Mutating a minibinder against a DUF5104 domain-containing protein from Eubacteriales

Target sequence: MFSQNSKKDIEDINKQISSFFEFIDGDIQEYSGDCASSSENNNGNKRIELDGMYHISTSKNEYYLNFYMVYKADDVPSDIGLSKIEIATEQTVNRENFMWDTSENGIFVVRE

Starting binder: MKKKNGLILSQSEEEIKKLNLPEKVKKILIEIAKEEDNFVITVKDKKGNYLIIEIFPEKVKIKTELLEV

Co-folded model of the target and the binder:
């Protein structure tokens, strides 16, 4: 499911899904992940966010998937939803100065 | 564009039906949307298996199923 604060229509979402699926090579063998929540209360307006990371091992490579979502946002209800999904190979994640992209919401394949 | 009133992105059955996914996967996503206000990430491998990652925000937990289609 994808957040409604995405500006992309269904056709663009389907293109991103296809690109996302093509990035993963091999057959999934192992998978595990976890998430953590944070909450704020600003003058009675609650905001609850979740972020997490998922590790996927295939017959050919290792991948990390990072996600961010807004579970509750009294001030900005349009933020509610899954805001960002990023996927990268373990090789990419292990590079010096690697950082998940924080600039925009969306579905991203982090290449290199 | 769909406005959301809940804590979890609700995708209508109609929105899910428009996605380029196998019908078996769409059926599971529709069932999740009906019964729980949870988020779902789907990952596909080259063999055609789908990893369904269901995120439970209130419990701060993840449930995962590997689905062969």
């Amino acid at each position: 499911m994808f957040s409604q604060n995405s500006k992309k229509d269904i056709e663009d979402i389907n293109k991103q899904i296809s690109s996302f699926f093509e990035f993963i090579d091999g057959d999934i063998q192992e998978y595990s992940g976890d998430c953590a929540s944070s909450s704020e209360n600003n003058n009675g307006n609650k905001r609850i966010e979740l972020d997490g990371m998922y590790h996927i091992s295939t017959s050919k490579n290792e991948y990390y998937l990072n996600f961010y979502m807004v579970y509750k946002a009294d001030d900005v209800p349009s933020d509610i939803g899954l805001s960002k999904i990023e996927i990268a190979t373990e090789q990419t994640v292990n590079r010096e100065n690697f950082m998940w992209d924080t600039s925009e919401n969306g579905i991203f394949v982090v290449r290199e | 564009m769909k406005k959301k009133n809940g804590l979890i992105l609700s995708q209508s059955e109609e929105e899910i039906k428009k996605l380029n996914l196998p019908e078996k996967v769409k059926k599971i996503l529709i069932e999740i949307a009906k019964e729980e206000d949870n988020f779902v990430i789907t990952v596909k491998d080259k063999k055609g298996n789908y990893l369904i990652i269901e995120i439970f925000p209130e419990k701060v937990k993840i449930k995962t199923e590997l689905l062969e289609v």

The structures and outcomes below are all computed predictions, and none has been checked by experiment.

Mutant 1 is K2→A + L7→V + N38→G. None of these binder loop residues starts with a steady target contact. When it comes to this trio, predicted binding stays about where it was. The pose shifts and V7 brushes target F2, while A2 and G38 remain unengaged, so little seems gained or lost. The starting design remains the current lead.

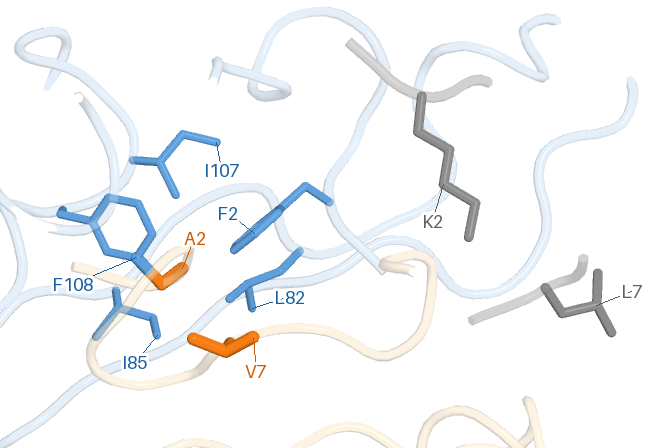
L7→V and K2→A near target F2, L82 and I107, with old side chains gray, new ones orange and target residues blue. These views use one predicted model apiece and draw its polar contacts as dashes; some don't hold up in repeat predictions, and the text doesn't count them.

Mutant 2 is V40→K + I53→M. Loop residue V40 grazes target L82, and I53, on the second strand, rests against target Y54. Under this pair, the modelled interface becomes far weaker, with no reliable pose. A charge beside a leucine could be costly, as could swapping a strand-friendly branched residue for flexible methionine, but the two effects can't be separated. Both are dropped.

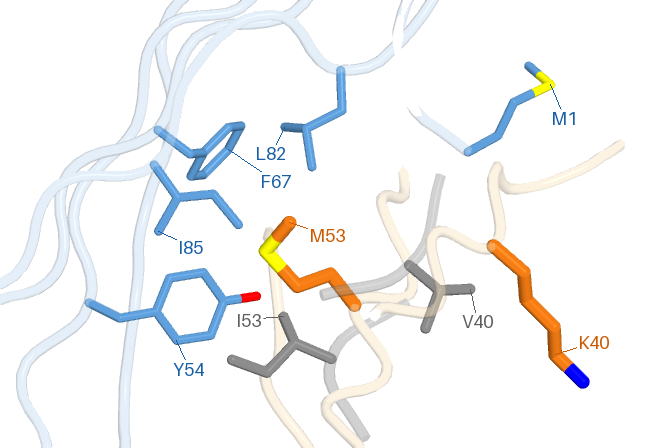
I53→M and V40→K with target Y54, F67, L82 and I85.

Mutant 3 is D45→P. On the binder's first strand, D45 lies against target D27 and I28 and hydrogen-bonds to the I28 backbone, despite sharing D27's negative charge. Per the model, proline probably lowers affinity, and the binder has no dependable placement. Losing that hydrogen bond and disturbing the strand likely outweigh any relief from charge repulsion. D45 stays.

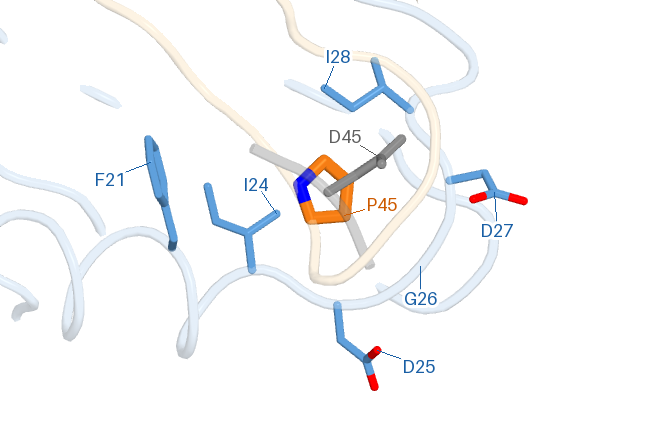
D45→P beside target G26, D27 and I28.

Mutant 4 is K3→N + L51→W. K3 has no stable partner, while L51, on the second strand, nestles among target I28, Y31 and I56. As for this pair, the binder is predicted to end up binding much worse, with no trustworthy pose. Tryptophan may be too bulky for a spot that leucine fits, though it isn't tested alone. The current lead is unchanged.

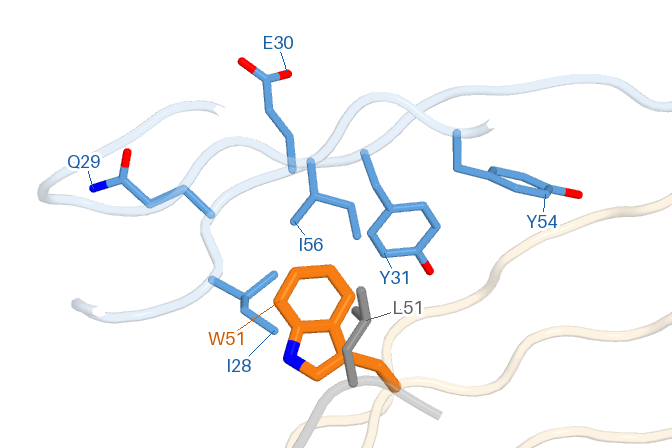
L51→W with target I28, Y31 and I56.

Mutant 5 is K4→N + L7→W + D45→V. K4 and L7 lack steady contacts, and D45 holds the hydrogen bond to target I28. The calculations indicate that this set strongly disfavors complex formation, and no convincing pose emerges. D45 is a reasonable suspect, since valine also lacks its hydrogen-bonding side chain, but the other mutations could contribute. This mutant is discarded.

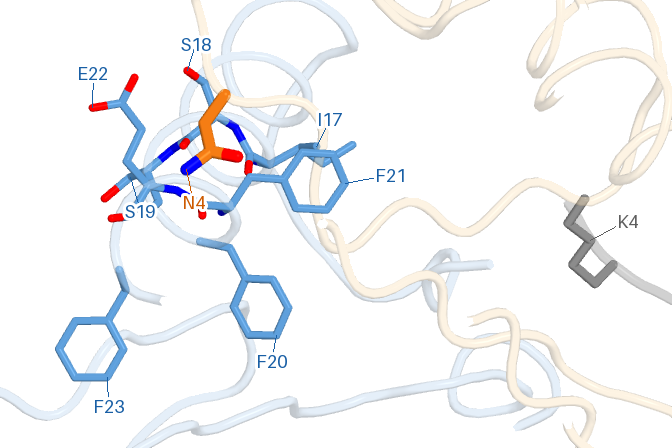
K4→N near target F20, F21 and E22, with the mutant laid onto the earlier pose.

Mutant 6 is L7→W + K18→L. L7 is unengaged, while K18, in the first helix, leans on target I10 and hydrogen-bonds through its backbone to target N14. According to the structural model, this pair increases binding. W7 now lies against target K8, I13 and I107, and L18 keeps the lysine's contacts. Extra nonpolar burial at either site could explain the gain, and tryptophan at 7 looks less likely to have sunk mutant 5. This becomes the current lead.

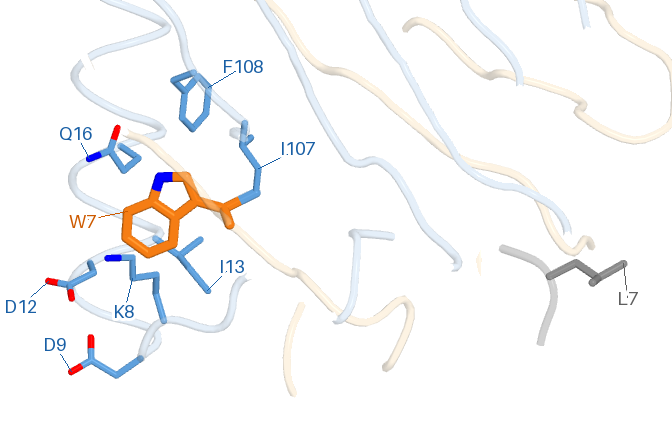
L7→W with target K8, I13 and I107, the old binder laid onto the new pose.

Mutant 7 is I62→L + T64→L. Loop residue I62 covers target D34, C35, Y54 and F67, and T64, on the third strand, touches target Y31 and hydrogen-bonds to Y54. With these two leucines, predicted binding gets much worse. Both keep their neighbors, and L64 adds target S32, but the hydrogen bond is gone. That suggests the threonine hydroxyl matters, although a poorer shape at 62 is also possible. Neither is kept.

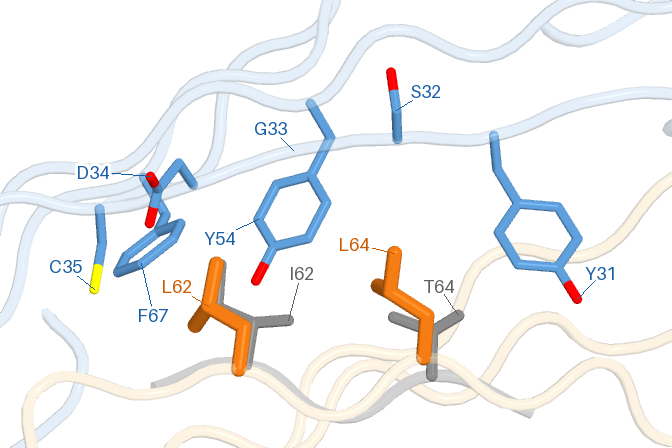
I62→L and T64→L with target Y31, D34, C35, Y54 and F67.

Mutant 8 is N5→G + V43→F + V60→A. N5 skims target Q16 and N105 to I107, first-strand V43 sits against target F20, I24 and I56, and loop residue V60 against target C35, A36 and S37. Under this combination, the computed interface becomes weaker. F43 additionally reaches target L65 and I87, but G5 and A60 make only glancing contacts, and in the shifted pose binder I41 loses target L65 and L82. Those losses may outweigh the ring's gains. The current lead stands.

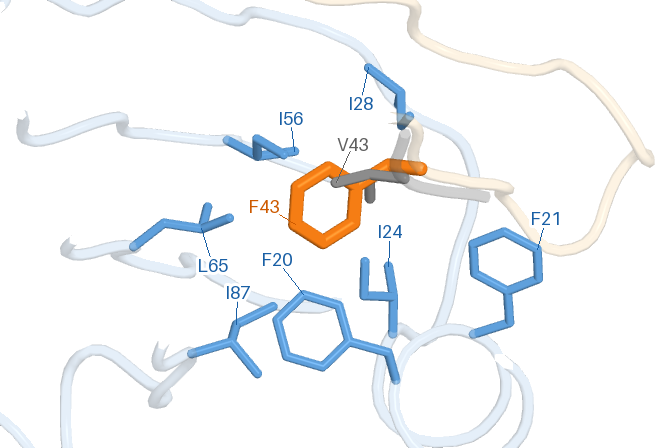
V43→F among target F20, I24, I56, L65 and I87.

Mutant 9 is Q11→L + L66→D. Loop residue Q11 touches target M1, and third-strand L66 lies on target I28 and Y31. Per the model, this pair probably cuts affinity sharply, leaving the pose unresolved. Aspartate is a poor match for that greasy patch, which is a plausible cause, though Q11→L can't be cleared. Both are rejected.

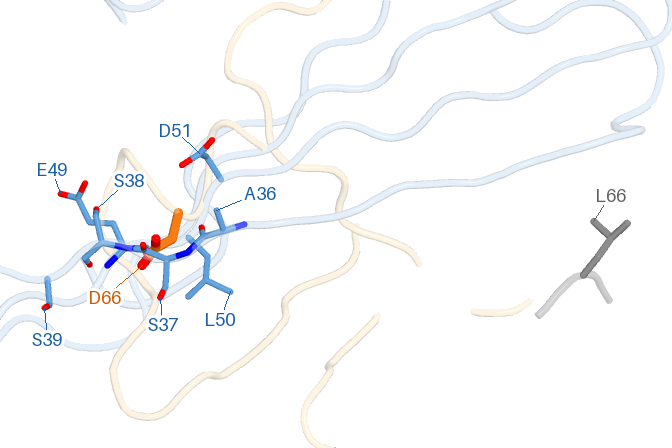
L66→D near target S37, E49 and D51, with the mutant laid onto the earlier pose.

Mutant 10 is E15→Q + L21→I + K47→E. Helix residue E15 grazes target I10, loop residue L21 rests on target F21, and K47 lies against target D27 with a backbone hydrogen bond. As for these three, the binder is expected to bind far worse, and it finds no reliable pose. Putting glutamate next to D27 could cause repulsion, though the subtler swaps may also count. None carries forward.

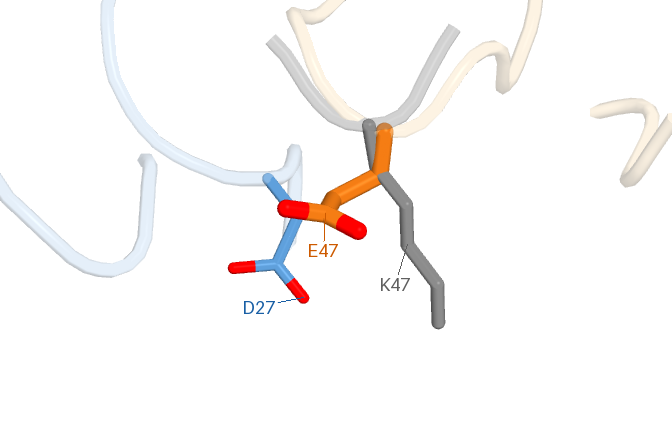
K47→E beside target D27.

Mutant 11 is K4→Q + F39→V + K47→F. K4 brushes target E104, loop residue F39 sits against target M1, M69 and G81, and K47 adjoins target D27. The calculations indicate that this set heavily disfavors the complex, with no credible placement. Valine offers less nonpolar surface than the ring, and phenylalanine removes a positive charge near D27, so either might be responsible. The current lead holds.

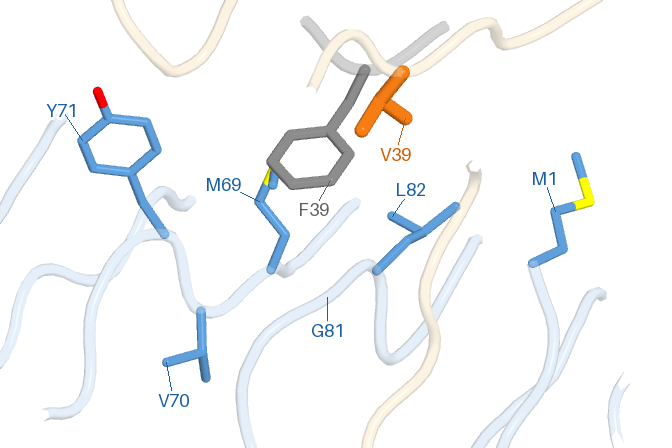
F39→V with target M1, M69 and G81.

Mutant 12 is F39→R + K61→L. F39 has those same nonpolar neighbors, and loop residue K61 only just reaches target C35. According to the structural model, this pair greatly decreases binding, and the pose is uncertain. Together with mutant 11, this hints that neither a smaller nor a charged residue substitutes for F39, though neither is tested alone. This mutant is set aside.

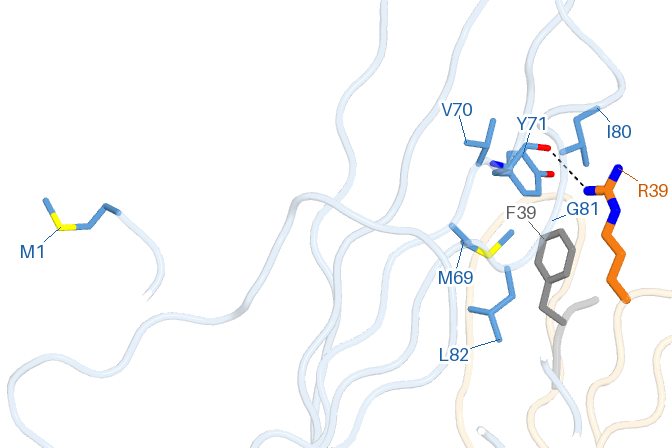
F39→R with target M1, M69 and G81.

Mutant 13 is L9→N + K61→F. Loop residue L9 touches target F2, and K61 skims target C35. When it comes to this pair, predicted binding stays roughly where it was. N9 meets target M1 instead, and F61 remains peripheral. Binder D37 picks up target Y71, while I41 loses target L82 and V60 loses target S37. Position 61 seems tolerant, which points further toward F39 in mutant 12. The current lead is retained.

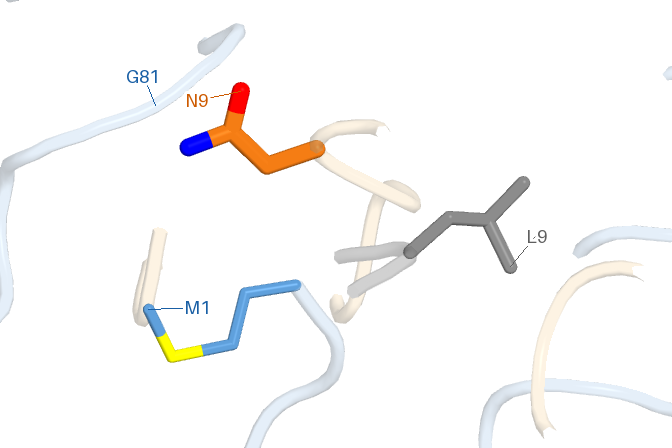
L9→N with target M1 and G81, the old binder laid onto the new pose.

Mutant 14 is V60→A alone, at the position facing target C35, A36 and S37. Under this mutation, the modelled interface becomes neither clearly stronger nor weaker. A60 makes only light contact and the pose shifts. Binder E58 gains a hydrogen bond to target Y71 and L51 gains target I28, perhaps offsetting packing lost by I41 and P57. So V60→A by itself probably doesn't explain mutant 8. The current lead keeps its valine.

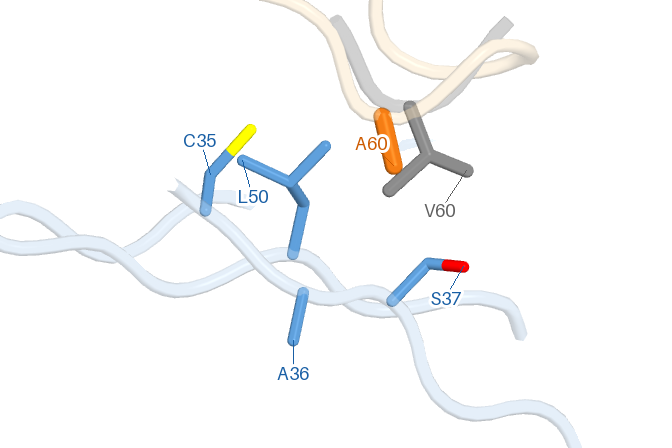
V60→A with target C35, A36, S37 and L50.

Mutant 15 is W7→K + T42→P + V43→F. W7 lies on target K8, I13 and I107, loop residue T42 on target F21, and V43 on target F20, I24 and I56. Per the model, this trio probably boosts affinity. The pose shifts, and K7 hydrogen-bonds to the target I80 backbone. P42 makes little contact, while F43 settles among target I24, I28, I56, T58, Y63 and I87. Binder K3 and G6 gain backbone hydrogen bonds to target N105, although F39 loses target M69 and G81. Since F43 also appears in mutant 8, any benefit from the ring likely depends on its surroundings. All three enter the current lead.

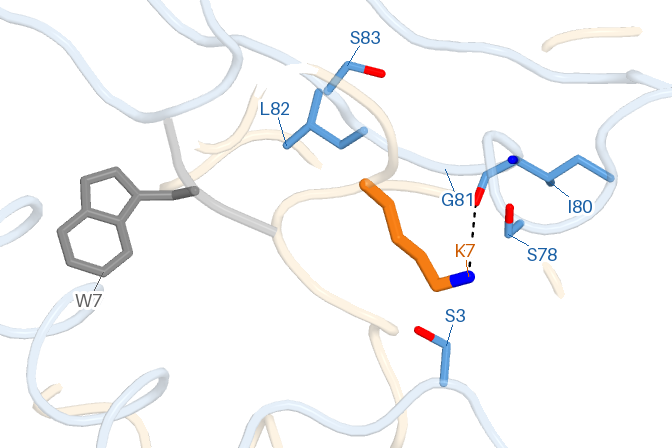
W7→K with target S78, I80 and G81, the old binder laid onto the new pose.

Mutant 16 is I62→P. I62 now spans target G33, D34, C35, Y54 and F67. As for proline here, the binder is predicted to end up binding better. P62 keeps only D34, C35 and Y54, so local contacts don't explain the gain. Elsewhere, binder L9 forms a backbone hydrogen bond with target L82 and I41 reaches target F20, while V40 and P57 lose some packing. Proline may stiffen the loop in a useful shape. It joins the current lead.

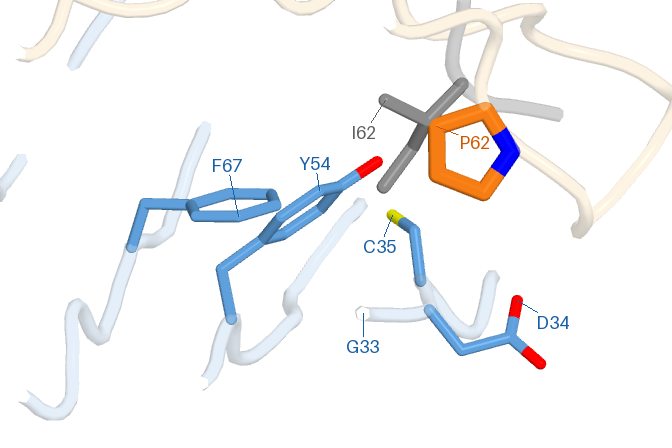
I62→P with target D34, C35, Y54 and F67.

The best design overall is mutant 16, carrying L7→K + K18→L + T42→P + V43→F + I62→P. It has a confidently modelled interface and is predicted to bind far better than the start.

Final binder: MKKKNGKILSQSEEEIKLLNLPEKVKKILIEIAKEEDNFVIPFKDKKGNYLIIEIFPEKVKPKTELLEV

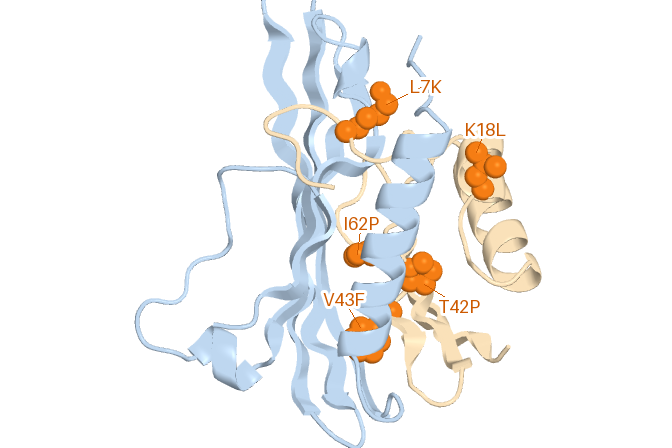
The final complex, with the target pale blue, the binder pale orange and side chains that differ from the start as orange spheres.

For this target, the predictions favor a nonpolar core. Binder I41 meets target I17, F20, L82 and I85, and F43 fills the pocket around target I24 and I56, in a design that also has K7 and P42. Medium-sized hydrophobic residues at binder 51, 53, 55 and 66 cover target I28, Y31, Y54 and F67, while L18 and L21 meet target I10 and F21.

Around that core, they favor specific polar contacts: binder D45 to the target I28 backbone, T64 to target Y54, K47 beside target D27, and backbone hydrogen bonds from the binder's N-terminal loop to target L82 and N105. Proline suits binder position 62, and positions 60 and 61 appear forgiving.

Avoid proline at binder position 45. On less direct evidence, because those mutations come in groups, also avoid charges at 39, 40 or 66, a small residue at 39, a bulky ring at 51, an acid at 47, and nonpolar replacements for D45 or T64.